# Designing a nanobody against an ECF sigma-24 subunit

The target is the RNA polymerase sigma-24 subunit, ECF subfamily, from Chlorobiaceae.

Target sequence: MVHIRKTPLEVLDDIYNLAYWMTGTEERTTDLVNRTYVNIEHNASEADILKTFRECYVDTYGQQPSLHITEEEKPDNVSLLTSLSQKAADVKLSVLLSEISGLGHAQIAEILGRPIETIRQWLFWGRKFMAHDGQLKASA

Starting nanobody, numbered sequentially along the chain: EVQLVESGGGLVQPGRSLTLSCAASGFTHSDIIFGWYRQAPGKQRELVAAILEMMPMSADSVKGRFTISRDNAKNSIYLQMNSLRPEDTALYYCAATDIFIPEIYWGQGTQVTVSS

Predicted complex (target, then binder):
Amino acid sequence: MVHIRKTPLEVLDDIYNLAYWMTGTEERTTDLVNRTYVNIEHNASEADILKTFRECYVDTYGQQPSLHITEEEKPDNVSLLTSLSQKAADVKLSVLLSEISGLGHAQIAEILGRPIETIRQWLFWGRKFMAHDGQLKASA
Amino acid sequence: EVQLVESGGGLVQPGRSLTLSCAASGFTHSDIIFGWYRQAPGKQRELVAAILEMMPMSADSVKGRFTISRDNAKNSIYLQMNSLRPEDTALYYCAATDIFIPEIYWGQGTQVTVSS
Repeated sequence: MVHIRKTPLEVLDDIYNLAYWMTGTEERTTDLVNRTYVNIEHNASEADILKTFRECYVDTYGQQPSLHITEEEKPDNVSLLTSLSQKAADVKLSVLLSEISGLGHAQIAEILGRPIETIRQWLFWGRKFMAHDGQLKASA
Repeated sequence: EVQLVESGGGLVQPGRSLTLSCAASGFTHSDIIFGWYRQAPGKQRELVAAILEMMPMSADSVKGRFTISRDNAKNSIYLQMNSLRPEDTALYYCAATDIFIPEIYWGQGTQVTVSS
């Protein structure tokens, strides 16, 4: 099997499309793409760029600022909502990494830091949800 | 013009089950966390369960007994409450928040009373 590597511009186009799908506006998309690219190293692989993208998204939209007050474990509504937001982002990202970036299950598992069995479940479940959501109908 | 309307509260005996419903409208995208909160007399309002898209989570205090779910066709969010205890007695609120613009929208609440 021949796997053609993407050019840096093709990766950038993928990152831009991922950011738009994840954030829904051009302003948030541009901001997230810029944040991602200022935080990658010289010679970053596609996988490294995608890991950085996920971290930038989670840092911006997957956490609540009020957590800075508590130094240790603090059971509260913010912790549950933060966990839900981060997991939902990873489920959505797994589908988008498959559909937009063309990545296989093993590559997605590596990027998201999740077991491959989890990725298989998330791709099945996430595709059904995104197909029932008007977002996928709009994208078609 | 977000609207959240709860229903299904009432008086129920310990050990029984109850299903709360929340009719949700006015949302233009799917990045909304829906949650059920409760407030017992003299206590602060606490998150019981939340759902984003189709991914539910429950607070540890009700884990295994309460399940949040969503029916997109009916634009409704549900809280299935099993094995009810007197300490579950509270005013239950449906709530929604946008992950990009954190604001909480509240319903009016529905009373659940668990008593012999």

Every structure and verdict on binding here comes from computation, and none from experiment.

## CDR2 and CDR3 against the target's helices

Q: In step 1, what do L52Y, M55V and I99N do to the starting nanobody?

A: The variant ranks lower, so the start remains the current lead. In CDR2, Tyr52 keeps leucine's contacts with target Leu84 and Ala88 and adds Ser85, while the shorter Val55 no longer reaches target Trp125. In CDR3, Asn99 drifts from target Tyr57 and Tyr61 toward Gln64 and Ser66. The binder shifts, bringing its Tyr37 against target Glu73 but pulling its Phe100 off target Thr23 and Tyr61. That lost aromatic packing may outweigh the gains.

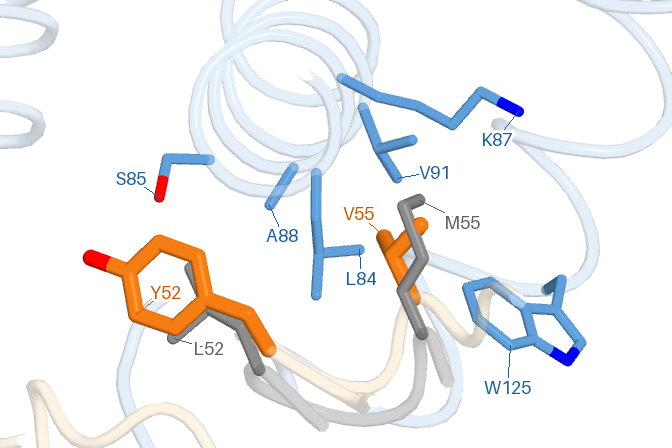
M55V and L52Y near target Leu84, Ser85, Ala88 and Trp125, with old side chains gray, new ones orange and target residues blue. In every panel, a dashed line is a polar contact in that particular model; the text counts only contacts that most of the models share.

Q: Step 2 combines M55V, M57V and F100L. How do these smaller side chains fare?

A: They come out far behind in the prediction, with no reliable placement on the target. In the current lead, Met55 and Met57 together cover the target helix from Leu80 to Val91, and Phe100 rests against target Thr23, Arg28 and Tyr61. All the replacements are hydrophobic, but they may be too short to fill these patches.

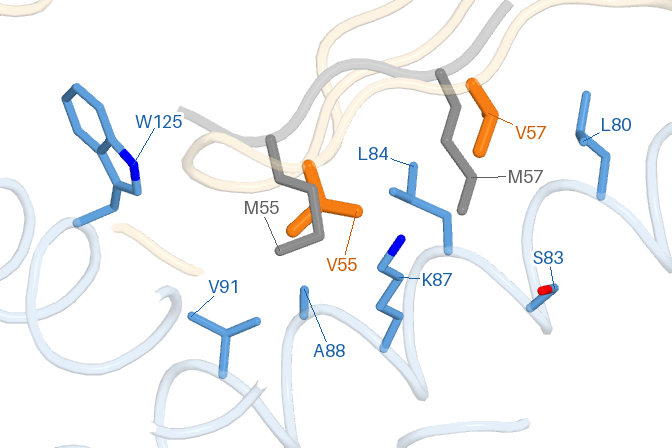
M55V and M57V beside target Leu80, Ser83, Leu84, Lys87, Ala88, Val91 and Trp125.

Q: What follows from M54I and F100M in step 3?

A: This design is expected to be a much weaker binder, and its position is uncertain. The binder's original Met54 lies against target Trp125 and Phe129, where a flexible, sulfur-containing chain suits the aromatic rings. Isoleucine is stiffer, and methionine at 100 offers no ring to target Tyr61. Either change could be responsible.

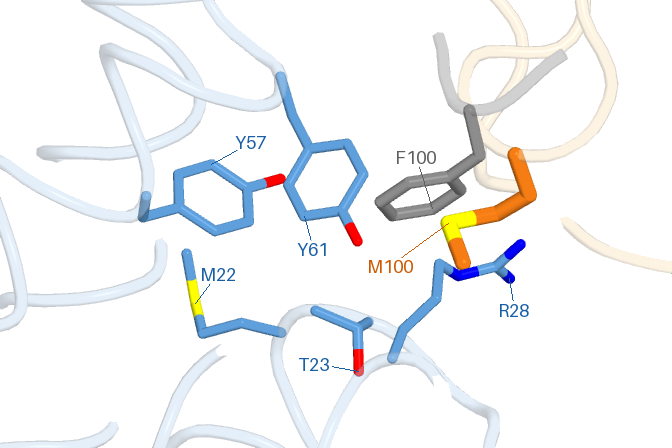
F100M, overlaid on the earlier design's pose, among target Met22, Thr23, Arg28, Tyr57 and Tyr61.

Q: Where do D31Q, M57W and F100V leave the design in step 4?

A: It ranks far lower and docks differently. Binder residue 57 leaves target Leu80, Ser83 and Leu84 for Lys128 and Phe129, and residue 100 leaves the Tyr61 patch for target Lys87. In CDR1, residue 31 grazes target Leu84 instead of Lys92. A bulky tryptophan and a small valine may each fit the original arrangement poorly.

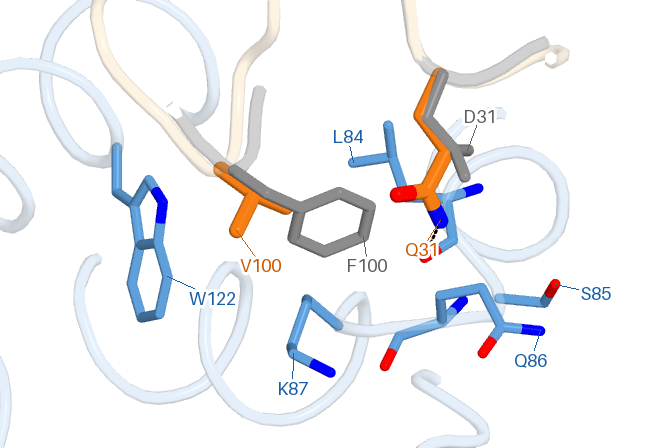
F100V and D31Q near target Leu84, Gln86, Lys87 and Trp122, with the earlier binder overlaid on the variant's pose.

## The rim and the hydrophobic centre

Q: Step 5 pairs S30L in CDR1 with I51L in CDR2. What is the result?

A: The pair falls far behind in the prediction, and no dependable complex emerges. Binder Ser30 has no stable target contact and Ile51 only brushes target Leu84, so the contacts do not explain the drop. One possibility is that Ile51 supports the shape of CDR2.

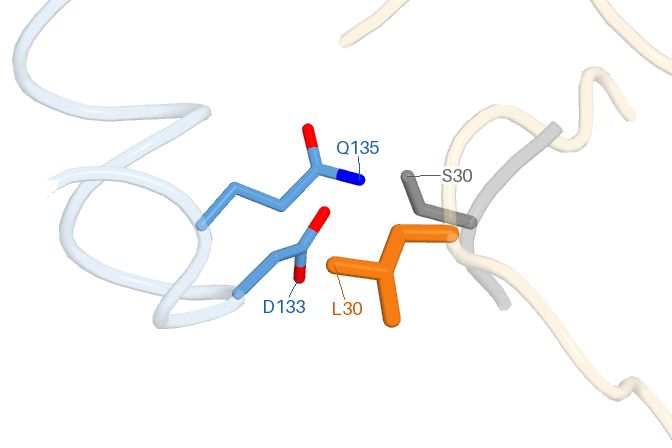
S30L beside target Asp133 and Gln135.

Q: How does step 6, with M54I, S58Y and F100L, compare with the current lead?

A: It ranks much lower, with no trustworthy docking. The changes again disturb the binder's packing against target Trp125 and Phe129 and remove its ring beside target Tyr61. They also put a large tyrosine where binder Ser58 only skims target Leu80. The three effects cannot be separated.

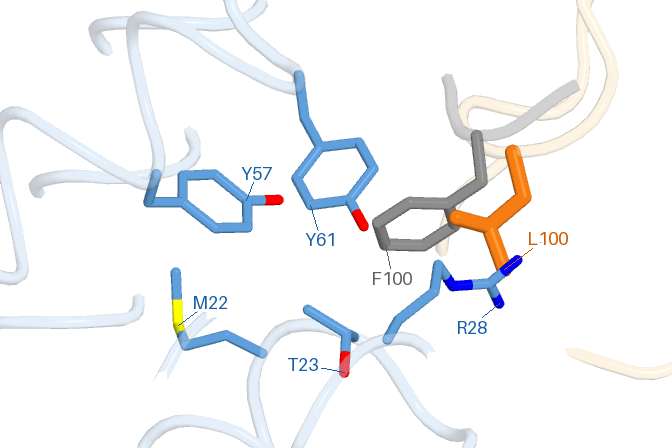
F100L, superimposed on the earlier design's pose, with target Thr23, Arg28, Tyr57 and Tyr61.

Q: What happens with S30E, L52I and M54P in step 7?

A: A much weaker binder is expected, and the model cannot place it with confidence. Binder Leu52 normally meets target Leu84 and Ala88, and Met54 meets target Trp125 and Phe129. Isoleucine branches close to the backbone and proline restricts it, so CDR2 may lose its fit. Glu30 adds a charge where serine has no regular partner.

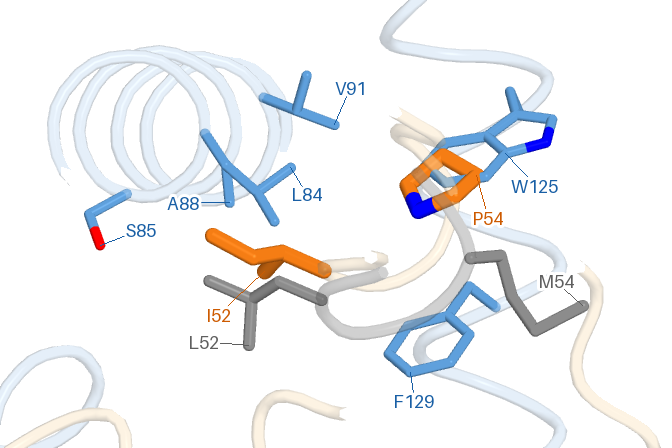
L52I and M54P, overlaid on the earlier design's pose, near target Leu84, Ala88, Trp125 and Phe129.

Q: Step 8 brings S30A, E53Q and F100L. How does it rank?

A: Far lower, and without a clear binding position. Alanine removes a hydroxyl that has no steady target contact, and glutamine neutralises binder Glu53, which lies against target Phe129. F100L is a plausible cause because it takes the ring away from target Arg28 and Tyr61, but it is not tested alone.

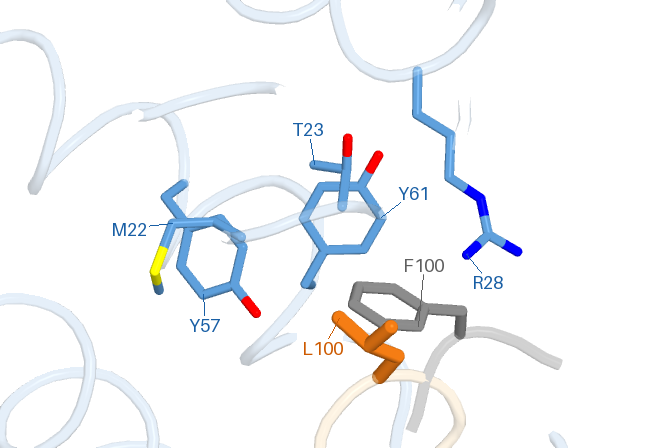
F100L surrounded by target Met22, Thr23, Arg28, Tyr57 and Tyr61.

Q: In step 9, A50V and E53F make CDR2 more hydrophobic. What does that do?

A: The design comes out far behind in the prediction, its placement unresolved. Binder Ala50 lightly touches target Leu81 and Leu84 and may have little room to grow. Phe53 could in principle stack on target Phe129, but the nearby target Lys92 and Asp133 may favor a polar neighbour.

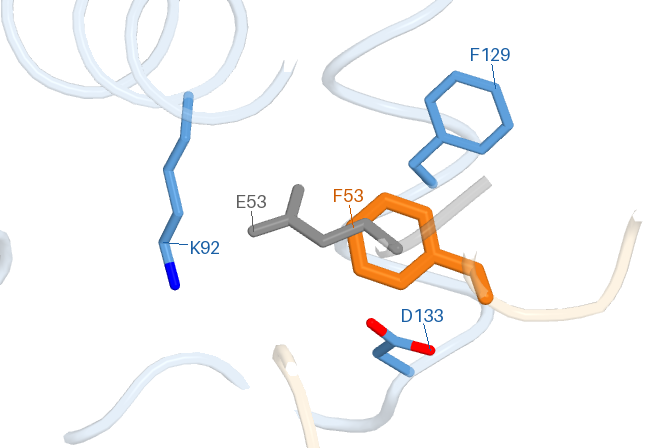
E53F beside target Lys92, Phe129 and Asp133.

Q: What do L52F, M54L and M55F do to CDR2 in step 10?

A: The variant ranks lower, and the binder shifts. Phe52 reaches only the target residues that leucine already covers, Leu84 and Ala88. Leu54 keeps target Phe129 but loses Trp125, while Phe55 keeps target Ala88 and Val91 but loses Leu84, Lys87 and Trp125. Rigid rings may follow this helix surface less well than aliphatic chains.

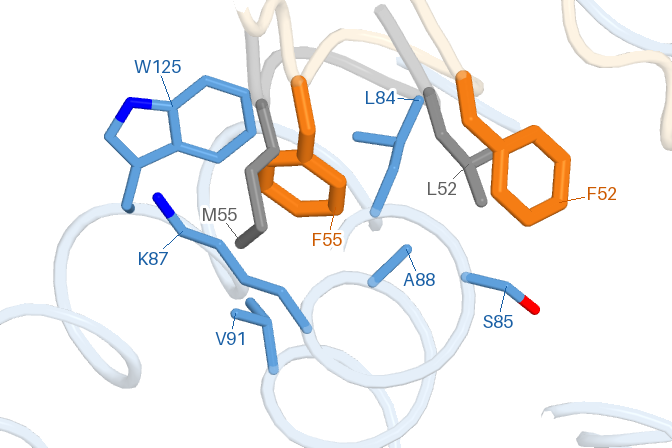
M55F and L52F with target Leu84, Lys87, Ala88, Val91 and Trp125.

Q: How do I33L, S58K and F100Y fare in step 11?

A: They are expected to give a much weaker binder, with no credible docked position. Leu33 reshapes a CDR1 contact with target Leu81, and Lys58 puts a charge near the hydrophobic target Leu80. Tyr100 keeps the ring, but its hydroxyl needs room and a polar partner, which the patch around target Thr23 may not supply.

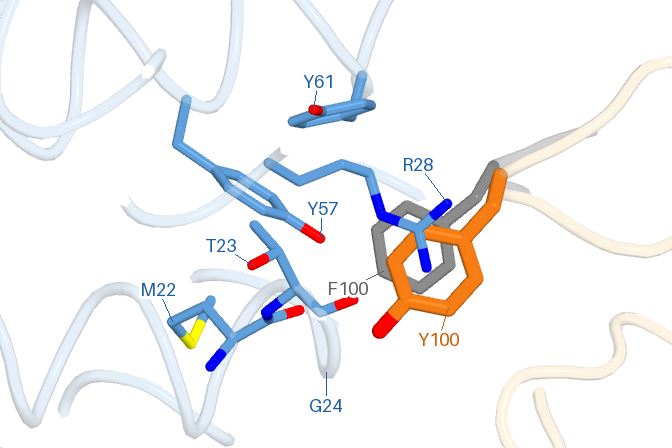
F100Y, placed on the earlier design's pose, near target Thr23, Gly24, Arg28 and Tyr61.

Q: Step 12 makes the changes I51V, M55I and F100D. Where does it land?

A: It ranks far below the current lead, which is still the start, and yields no reliable complex. Asp100 might pair with target Arg28, but it cannot replace a broad nonpolar ring. Ile55 has less reach along the target helix than methionine, and Val51 trims a residue that only just meets target Leu84.

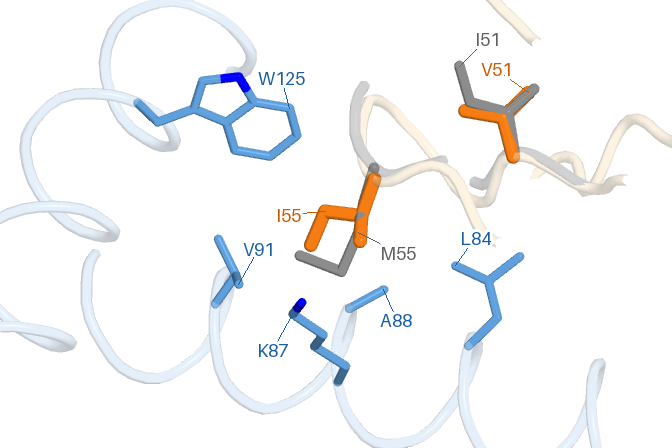
M55I and I51V, overlaid on the earlier design's pose, beside target Leu84, Lys87, Ala88, Val91 and Trp125.

## Around target Ala88 and Gln135

Q: What is the effect of S30L, M55L and I104T in step 13?

A: The design comes out ahead in the prediction and becomes the current lead, carrying all three changes forward. Leu30 gains a contact with target Gln135, and Thr104 in CDR3 now grazes target Ser66 and Leu67. Leu55 holds target Leu84, Lys87 and Ala88 while giving up Val91 and Trp125, and binder Met57 picks up target Lys87.

No single change can take the credit. Still, residue 55 evidently need not reach Trp125, and the presence of S30L here points to I51L, or the combination, as the trouble in step 5.

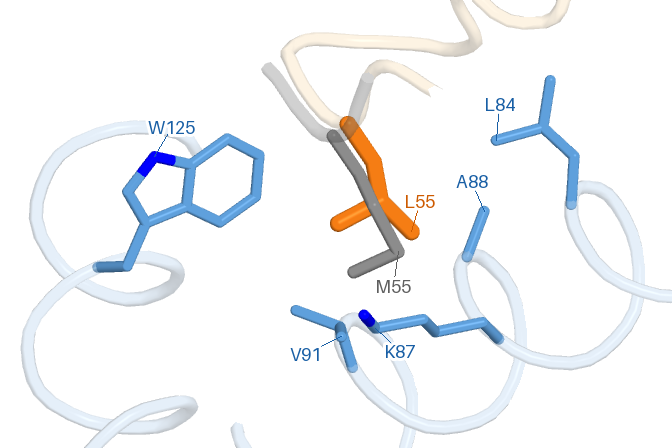
M55L among target Leu84, Lys87, Ala88, Val91 and Trp125.

Q: Step 14 applies L55Y and T104S to this new lead. What happens?

A: The variant is expected to be a weaker binder, and neither change is kept. Ser104 sits against target His68 and hydrogen-bonds to its backbone. However, Tyr55 trades target Leu84 and Lys87 for Val91, and binder Met57 also loses Lys87. As in step 10, a ring at 55 accompanies reduced packing on the helix, which the new hydrogen bond apparently does not offset.

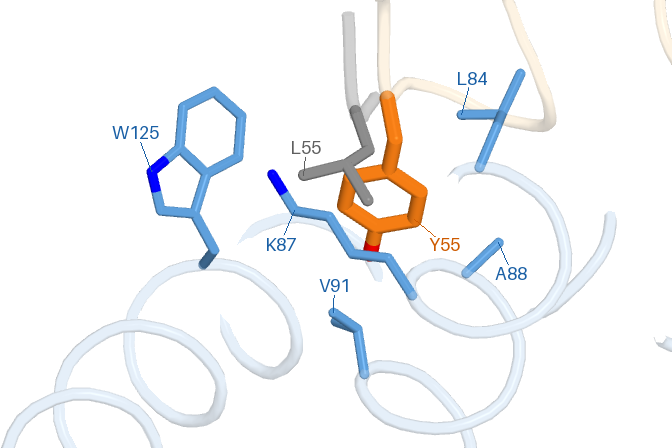
L55Y beside target Leu84, Lys87, Ala88, Val91 and Trp125.

Q: How does the current lead respond to H29P, L52A and I99V in step 15?

A: The result ranks lower and is set aside. Ala52 retains target Leu84 but no longer reaches Ala88. Nearby, binder Leu55 moves from target Leu84 to Val91, and Met57 loses target Lys87. Val99 makes firmer contact with target Tyr61, but the thinner CDR2 packing probably matters more. Binder residue 29 has no stable target contact in either form.

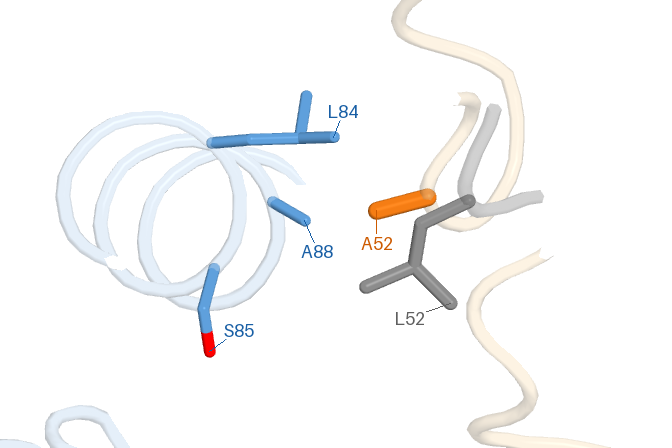
L52A next to target Leu84, Ser85 and Ala88.

Q: In step 16, what do L30H and E53D bring?

A: This design is expected to be a stronger binder and becomes the current lead. His30 touches target Gln135 more lightly than leucine does, and Asp53 exchanges glutamate's packing on target Phe129 for glancing contacts with Ala88, Lys92 and Phe129. These lighter contacts do not explain the gain. The binder also shifts, so the shorter acid or the more polar residue 30 may let it settle better elsewhere.

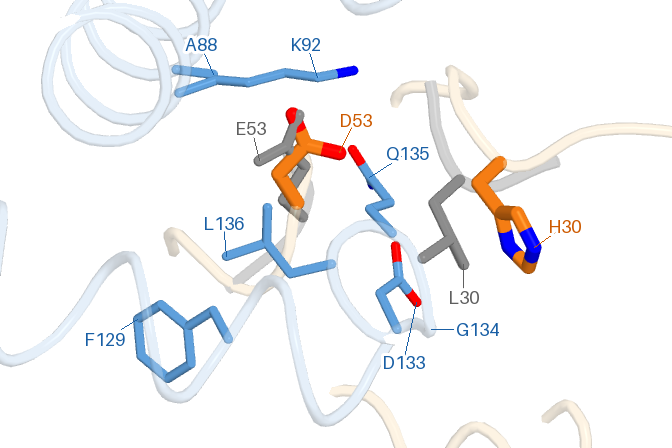
E53D and L30H near target Ala88, Lys92, Phe129, Asp133 and Gln135.

## The whole interface

The best design overall comes from step 16. It ranks higher than the start and differs from it by S30H, E53D, M55L and I104T. Its interface is predicted with moderate confidence.

Final sequence: EVQLVESGGGLVQPGRSLTLSCAASGFTHHDIIFGWYRQAPGKQRELVAAILDMLPMSADSVKGRFTISRDNAKNSIYLQMNSLRPEDTALYYCAATDIFIPETYWGQGTQVTVSS

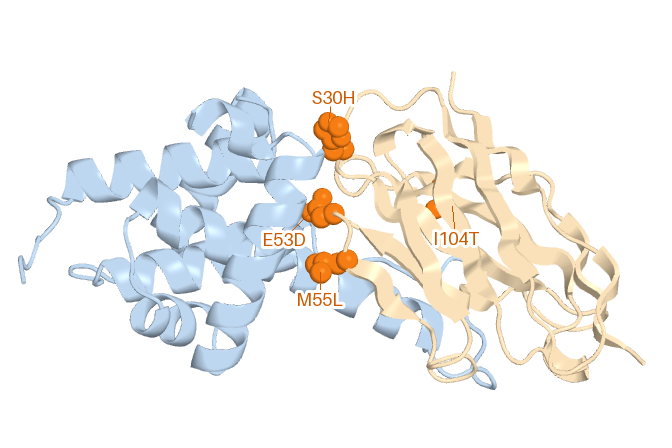
The whole final complex, with the target pale blue, the binder pale orange and side chains that differ from the start as orange spheres.

The predictions favor a hydrophobic, mostly aliphatic surface along the target helix from Asn77 to Val91. Binder Leu52 covers target Leu84 and Ala88, Leu55 covers Lys87, Ala88 and Val91, and Met57 covers Leu80, Ser83, Leu84 and Lys87. Framework Leu47 adds packing on target Leu80 and Leu81 and a backbone hydrogen bond to Asn77. Beside the helix, binder Met54 rests on target Phe129.

A second patch, target Thr23, Arg28 and Tyr61, appears to prefer the plain aromatic ring of binder Phe100. Every variant replacing it ranks far lower, although each also carries other changes. Further support comes from binder Tyr37, Thr104 and Trp106 around target Leu67, and from Ile33 against target Gln64. At the rim, the predictions favor the binder's polar His30 and Asp53 as a pair.

They disfavor designs with rings or beta-branched residues at binder positions 52 and 55, alanine at 52, or replacements for Met54, Met57 and Phe100. Even conservative changes at Ala50 and Ile51 appear only in designs that rank far lower, so a residue with little target contact is not necessarily free to vary.